# Minibinder design against a Rhizoctonia solani lectin domain

The target was a ricin B lectin domain-containing protein from Rhizoctonia solani.

Target sequence: MSLSAGVYRIKNVDSGTYLVLPSSAKDTVIVCAAAPATDKKSLWRLVPSGGKFKLKNLEFNQECTIQGTTYAVAAASGYEWNFLSAGSGAHYIDSGINGVVIQKQKAELGAVTGANHQKWVFETAK

Starting binder sequence: SLLERLLRRGLRHFAAMLPKHRRKLRRAIRDGESPAAIRQARADVRYYARNLRAVRRALREVQQ

Co-folded model of the target and the binder:
């Protein structure tokens, strides 16, 4: 169940809301929000990079990276993420750093525990 | 299982890093670093402590 390059909406299993980049400002924290399927702030291109993927926002052409140890934020050049199967068509968005993944609705980094707020469904965009 | 492997990696990481961050906080206070630097060092300690507890709890549940 590996993901291919393409454009996706990325839904949190726990909240049912989507990863959104709300602003073009440097270091904007990525959040989960309700979003219509046409909202480019909620559309992410999976860009192959070094055997992993970068996540590039379609509205602002900025990429998801890690700020310090805590937040998933926007930057001009993003982090290279693993997408690991979490079962039932969902994935962990894995940093490759010792079981640390994107979680919750103010997108942050935390240790994998198997919780639903750490699981993401990648819905292909049209 | 993949989840158990990820939990064990997290356990090793957070258990190793927590005492390092506690020492960093103690040094920042002792050396009179800025309030902002001390606030960040406290936040880092809380981050590692919180995640270590969460991983330990999840490992116990998986191993039942």
């Amino acid at each position: 169940m590996s993901l291919s390059a393409g454009v996706y909406r990325i839904k949190n299993v726990d909240s049912g809301t989507y990863l959104v980049l709300p602003s073009s400002a440097k270091d904007t924290v990525i959040v989960c929000a309700a979003a219509p399927a046409t909202d480019k702030k909620s559309l992410w291109r999976l860009v192959p990079s070094g055997g992993k993927f970068k996540l590039k926002n379609l509205e602002f052409n900025q990429e998801c990276t890690i700020q310090g140890t805590t937040y998933a934020v926007a930057a001009a050049s993003g982090y290279e993420w693993n997408f690991l199967s979490a079962g039932s068509g969902a994935h962990y968005i894995d940093s490759g750093i010792n079981g640390v993944v994107i979680q919750k609705q103010k997108a942050e980094l935390g240790a994998v525990t198997g919780a639903n707020h750490q699981k993401w469904v990648f819905e292909t965009a049209k | 299982s993949l989840l158990e492997r990820l939990l064990r990696r997290g356990l090793r990481h957070f258990a190793a890093m927590l005492p390092k961050h506690r020492r960093k906080l103690r040094r920042a206070i002792r050396d009179g670093e800025s309030p902002a630097a001390i606030r960040q060092a406290r936040a880092d300690v809380r981050y590692y402590a919180r995640n270590l507890r969460a991983v330990r709890r999840a490992l116990r549940e998986v191993q039942q």

All structures and binding effects described here were predicted by computation, and none was measured.

## Round 1

Leu6→Met, Asn51→Gln and Ala58→Ile gave a large predicted loss against the starting design, the first baseline. In that design, Leu6 on the binder's first helix rested against the target's Leu84, Tyr92 and Val112. On the second helix, Asn51 hydrogen-bonded to the backbone of target Ala111, and Ala58 lay against target Thr113. The variant could not be placed reliably, so its contacts were unknown.

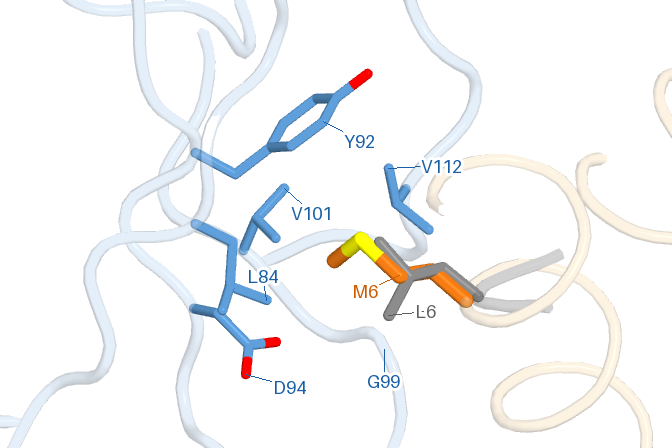
Leu6→Met near target Leu84, Tyr92 and Val112, with the old side chain gray, the new one orange and target residues blue. The close-ups each come from a single predicted structure, whose polar contacts are dashed; the discussion ignores those that don't recur across predictions.

## Round 2

With Val55→Thr and Ala58→Thr, computed binding went down sharply and no dependable pose emerged. On the second helix, Val55 had grazed target Ala111, Val112 and Thr113, while Ala58 met Thr113. Threonine is polar and forms helices less readily than alanine, and either property may have mattered.

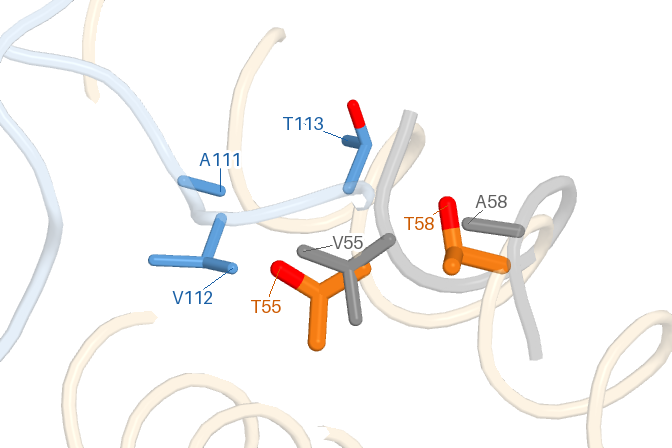
Val55→Thr and Ala58→Thr beside target Ala111, Val112 and Thr113.

## Round 3

After Leu6→Glu, Arg9→Val and Gly10→Arg, predicted binding was much weaker. Binder Arg9 had leaned on target Asn98, which Gly10 only brushed. The new pose was uncertain, but a charge in Leu6's hydrophobic site and a long side chain in place of glycine were both plausible liabilities.

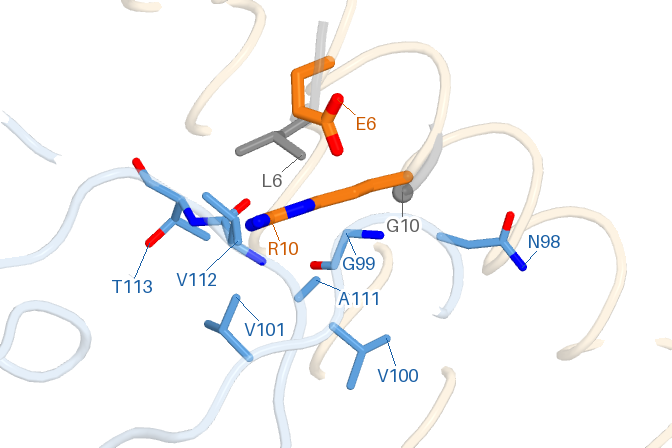
Leu6→Glu and Gly10→Arg, overlaid on the earlier design's pose, near target Asn98, Gly99 and Val112.

## Round 4

Predicted affinity fell steeply with Arg9→Gln, Gly10→Ser and Phe14→Leu, all on the first helix. Phe14 had covered target Val100 and Ala111, and leucine offers less surface for such packing. Without a trustworthy pose, that possibility could not be separated from the changes near target Asn98.

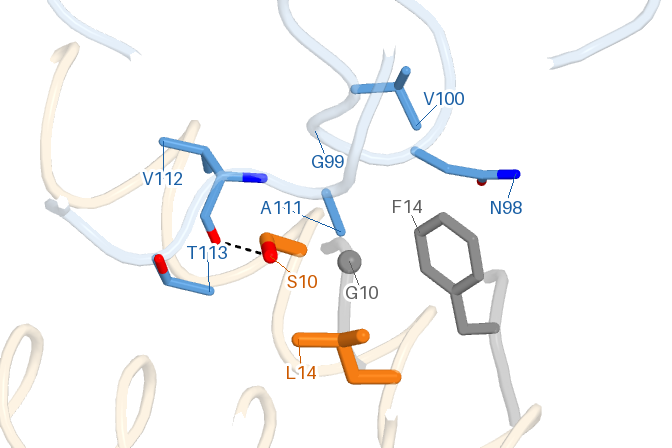
Gly10→Ser and Phe14→Leu near target Asn98, Val100 and Ala111.

## Round 5

Leu3→Tyr, Arg9→Thr and Ala58→Leu greatly reduced predicted binding. The original residues had touched target Gly114, Asn98 and Thr113, respectively. The replacements added bulk at two of these loop contacts and shortened the side chain at the other, but the modelled complex was too uncertain to show which mattered.

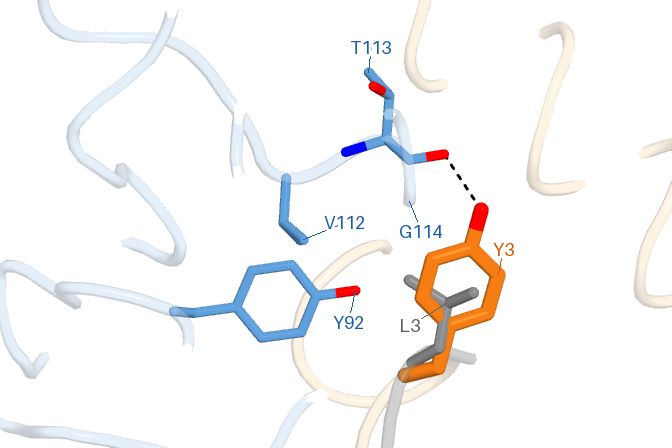
Leu3→Tyr near target Val112, Thr113 and Gly114.

## Round 6

The combination His13→Gln, Asn51→Leu and Ala54→Gln produced a large predicted loss, with no settled pose. Binder His13 had hydrogen-bonded to target Asn98, and Ala54 had skimmed target Thr113. A leucine side chain cannot reproduce Asn51's hydrogen bond to the target backbone, which offered one possible explanation.

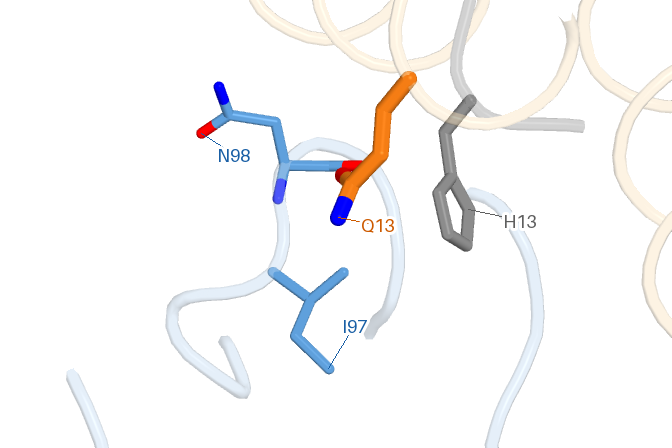
His13→Gln beside target Ile97 and Asn98.

## Round 7

Computed binding dropped far below the baseline with Leu6→Phe, Tyr47→Leu and Val55→Thr. On the second helix, Tyr47 had rested on target Thr69, and leucine removed its ring and hydroxyl. Phenylalanine kept binder position 6 hydrophobic but may have fitted poorly among target Leu84, Tyr92 and Val112. No reliable pose was available to check this.

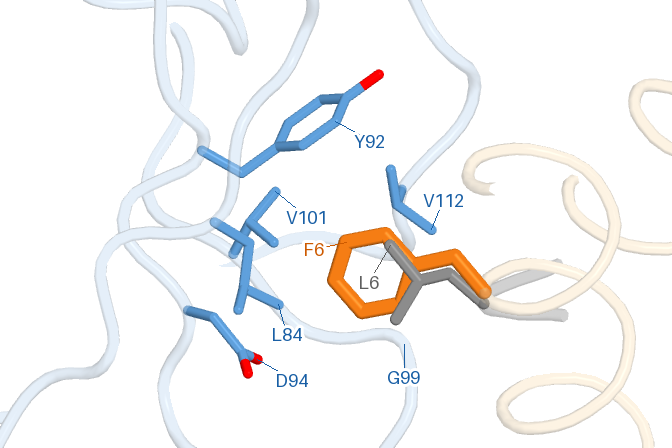
Leu6→Phe among target Leu84, Tyr92 and Val112.

## Round 8

Pairing Leu3→Gln with Ala58→Thr made predicted binding much weaker and left the pose unresolved. Both replacements put polar groups where nonpolar side chains had met the target's Thr113–Gly114 stretch. Ala58→Thr had now appeared in two large losses, though never alone.

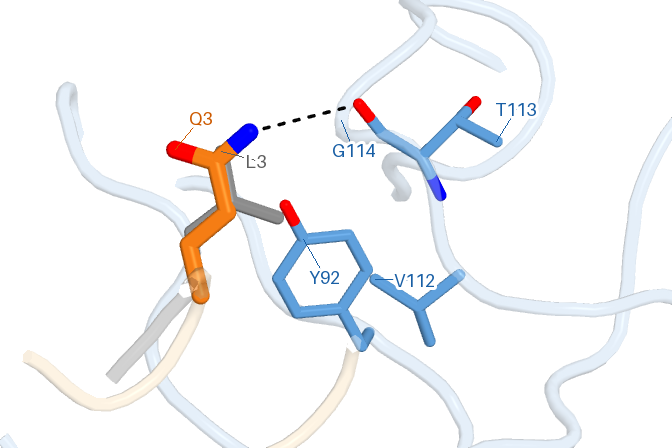
Leu3→Gln near target Val112, Thr113 and Gly114.

## Round 9

Leu6→Ile, Arg9→Met and Asp44→Glu lowered predicted affinity substantially, and the binder found no convincing placement. Asp44, on the second helix, had only grazed target Thr69. Isoleucine branches closer to the backbone than leucine, possibly spoiling the fit at binder position 6, while methionine removed the charge beside target Asn98.

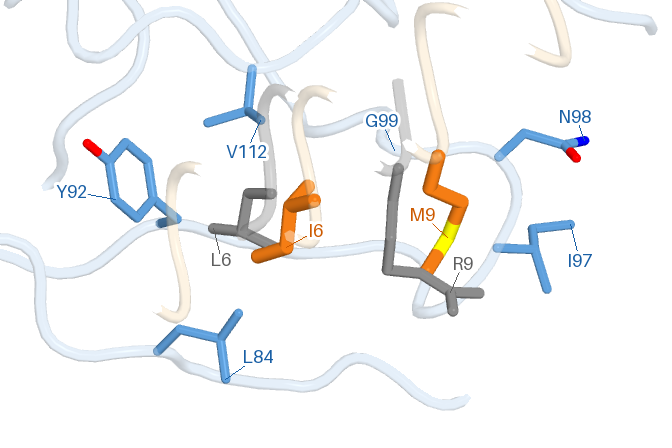
Leu6→Ile and Arg9→Met near target Leu84, Tyr92, Asn98 and Val112.

## Round 10

A large predicted loss followed Arg9→Ser and Asn51→Ile. Serine has little of the reach that brought Arg9 to target Asn98, and isoleucine has no polar group to offer the backbone of target Ala111. Either could have contributed, since the new contacts could not be determined.

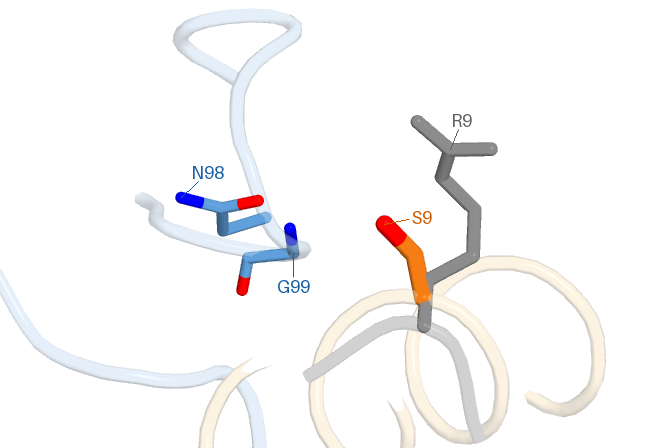
Arg9→Ser beside target Asn98 and Gly99.

## Round 11

With Leu3→Tyr, Arg9→His and Tyr47→His, predicted binding was essentially unchanged, and the baseline stayed. Tyr3 spread from target Gly114 onto Val112 and Thr113, hydrogen-bonding to the latter's backbone. His9 kept the contact with target Asn98. His47 traded target Thr69 for Glu108 and a hydrogen bond to the backbone of Leu109.

Binder Leu6 and His13 also found new contacts, but His13 stopped packing against target Asn98, as did Asn51 against target Ala111. These shifts may have cancelled out. Tyr3 was tolerable here, suggesting that it did not explain round 5 by itself.

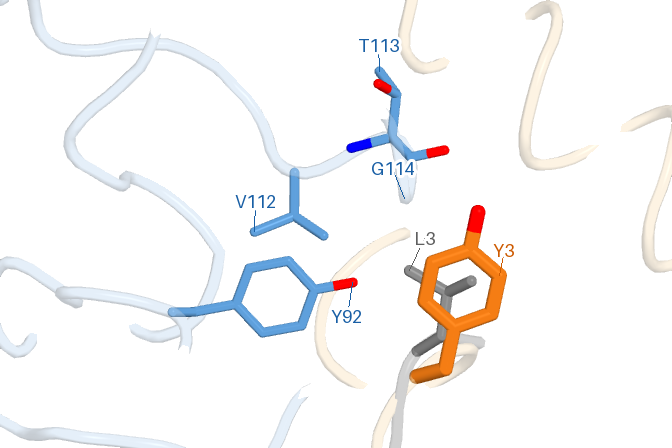
Leu3→Tyr alongside target Val112, Thr113 and Gly114.

## Round 12

Leu3→Val and Ala58→Tyr sent computed binding far down, without a credible pose. Valine shortened the side chain that had reached target Gly114, while tyrosine put a large ring where a methyl group had met target Thr113. Every enlargement of binder Ala58 had accompanied a loss, suggesting limited room.

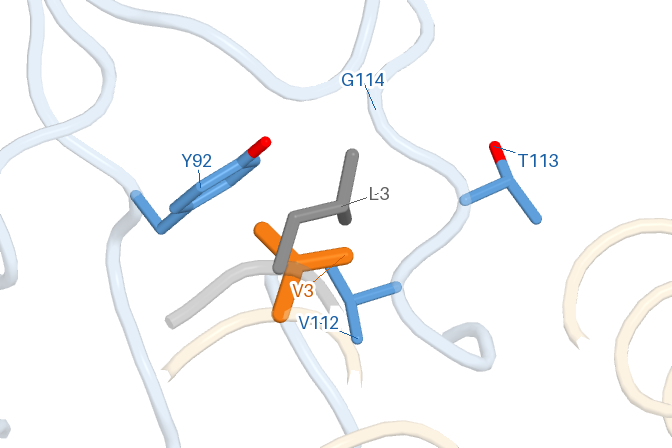
Leu3→Val near target Val112, Thr113 and Gly114.

## Round 13

Predicted affinity held about level with Leu2→Ser and Gly10→Thr, so neither was carried forward. Ser2 gave up leucine's faint contact with target Leu84 and Ser85. Thr10 nestled against target Gly99, Ala111 and Val112, and binder Leu7 reached Val112 and Thr113. Position 10 could therefore hold a side chain, although the added packing brought no net benefit in this pair.

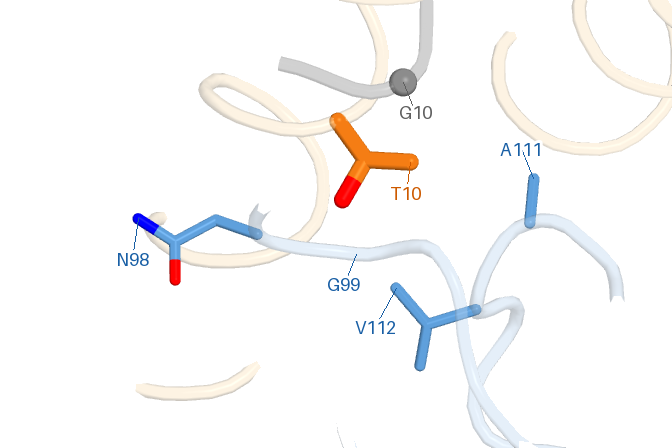
Gly10→Thr among target Gly99, Ala111 and Val112.

## Round 14

Leu2→Phe and Leu6→Asn reduced predicted binding. Phe2 made only glancing contact with target Leu84. Asn6 lost leucine's packing against target Leu84, Tyr92 and Val112, merely brushing Gly99 and Val112, and binder Arg9 came away from target Asn98. A polar amide in the hydrophobic site was the likelier cause, though it was not tested alone.

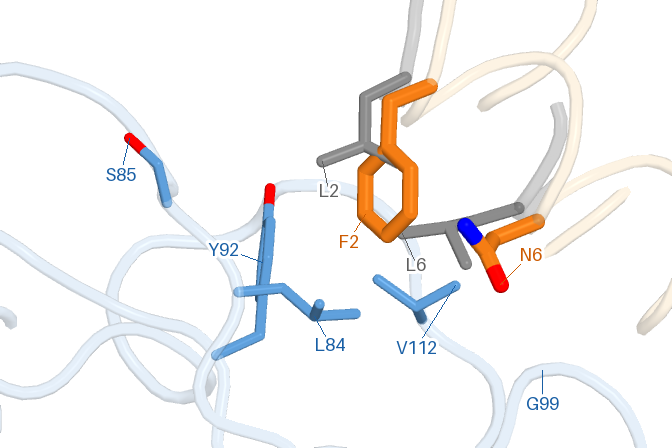
Leu6→Asn and Leu2→Phe near target Leu84, Ser85, Tyr92 and Val112.

## Round 15

His13→Leu and Ala54→Asn gave a predicted gain, and this variant became the baseline. Leu13 gave up histidine's hydrogen bond to target Asn98 and settled against Gly99. Asn54, like alanine, scarcely reached target Thr113.

Binder Arg9 left target Asn98 to form a salt bridge with Asp94 and a hydrogen bond to the backbone of Gly96, while binder Leu7 gained packing on target Thr113. Arginine's long, positive side chain suits a carboxylate and a backbone carbonyl, so this rearrangement may have driven the gain. Neither replacement could be credited alone.

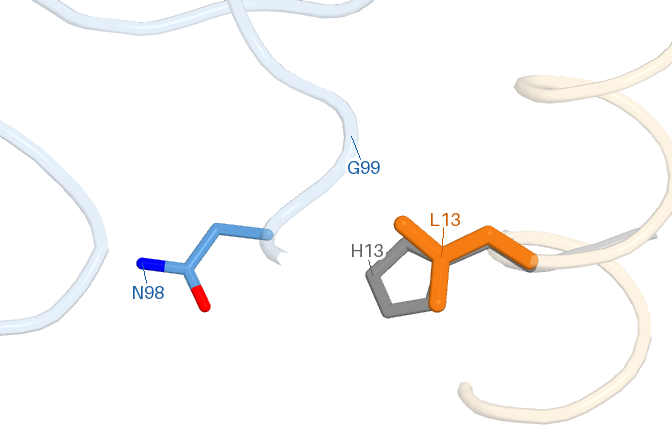
His13→Leu beside target Asn98 and Gly99.

## Round 16

Predicted binding improved with Leu13→Tyr, Ala15→Gly and Tyr48→Phe, and all three entered the baseline. Binder position 13 moved from target Gly99 to Ile97, a hydrophobic partner suited to an aromatic ring. Position 15 had no lasting target contact before or after, and Phe48 stayed at the fringe of target Thr69.

Binder Arg9 shifted its packing from target Gly99 to Gly96 and added a hydrogen bond to the backbone of Ile97. Binder Leu3 reached target Thr113, while Phe14 left target Val100. A closer fit along the target's Gly96–Ile97 loop plausibly explained the gain, although no replacement was isolated.

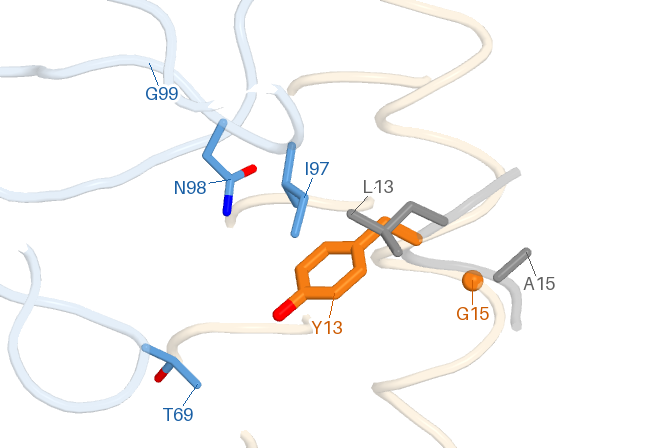
Leu13→Tyr and Ala15→Gly, with target Thr69, Ile97, Asn98 and Gly99.

## Round 17

After Ser1→Asp, Arg5→Ala and Arg57→Glu, predicted affinity fell far below the new baseline. None of these binder positions, at the N-terminus and on the two helices, touched the target consistently before or after. Elsewhere, binder Leu3 lost target Thr113 and Arg9 lost its packing on target Gly96, while Tyr13, Phe14 and Tyr47 gained or swapped partners.

These shifts did not readily explain so large a loss. The binder had become less positively charged, which may have altered electrostatic attraction or helix stability.

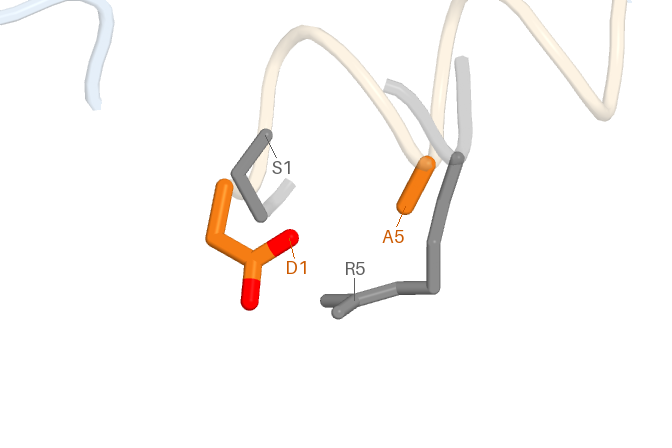
Ser1→Asp and Arg5→Ala, with no target residue close enough to be drawn.

## Round 18

Leu7→Phe, Arg50→Gln and Asn51→Asp made predicted binding much weaker and the pose unreliable, leaving the baseline in place. Leu7 had lain against target Thr113, where a ring might have been too bulky, and Arg50 had lightly touched target Gln103 and Glu108. Aspartate lacks asparagine's amide donor, so it probably could not keep the hydrogen bond to the backbone of target Ala111.

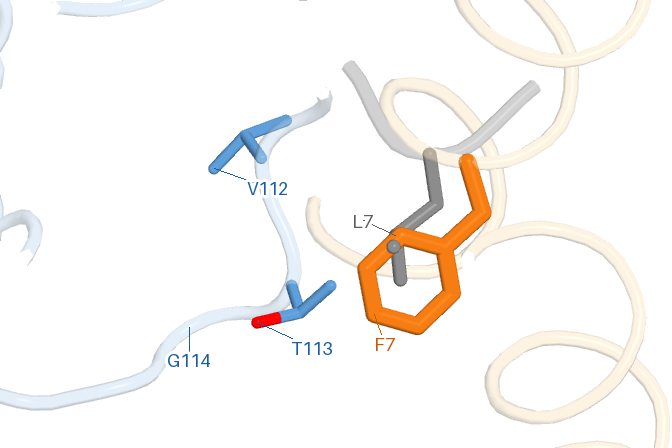
Leu7→Phe near target Val112, Thr113 and Gly114.

## The resulting design

The best design came from round 16 and differed from the start by His13→Tyr, Ala15→Gly, Tyr48→Phe and Ala54→Asn. Its predicted binding was far stronger than the starting design's, and its interface was modelled with confidence.

Final binder sequence: SLLERLLRRGLRYFGAMLPKHRRKLRRAIRDGESPAAIRQARADVRYFARNLRNVRRALREVQQ

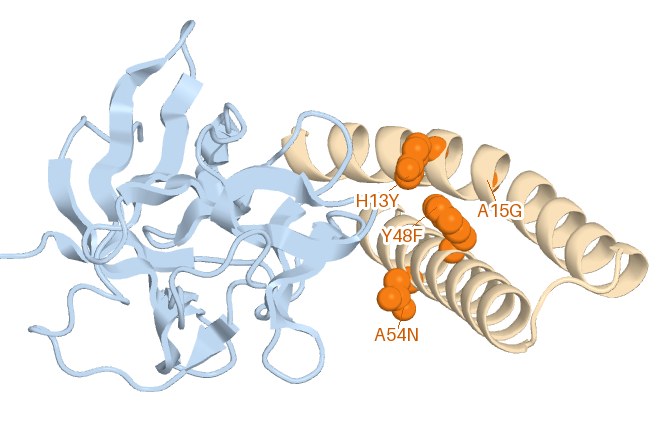
The whole final complex, with the target pale blue, the binder pale orange and side chains that differ from the start as orange spheres.

## What this target wants from a binder

On the binder's first helix, the predictions favored leucine at position 6, against target Leu84, Tyr92 and Val112, with Leu3 and Leu7 along the target's Thr113–Gly114 stretch. They also favored a long, positive Arg9 reaching target Asp94 and the Gly96–Ile97 backbone. Beside it, hydrophobic Tyr13 covered target Ile97, and Phe14 met target Asn98 and Ala111.

On the second helix, they favored Asn51 as a hydrogen-bond partner for the backbone of target Ala111, and a small Ala58 against target Thr113. Binder Tyr47 rested on target Thr70 and hydrogen-bonded to the backbone of Leu109, a bond histidine could also make.

The predictions argued against replacing binder Leu6 or Asn51, even with similar residues, against enlarging Ala58, and possibly against removing positive charge away from the interface. Every round combined replacements, so these preferences remained inferences about individual positions.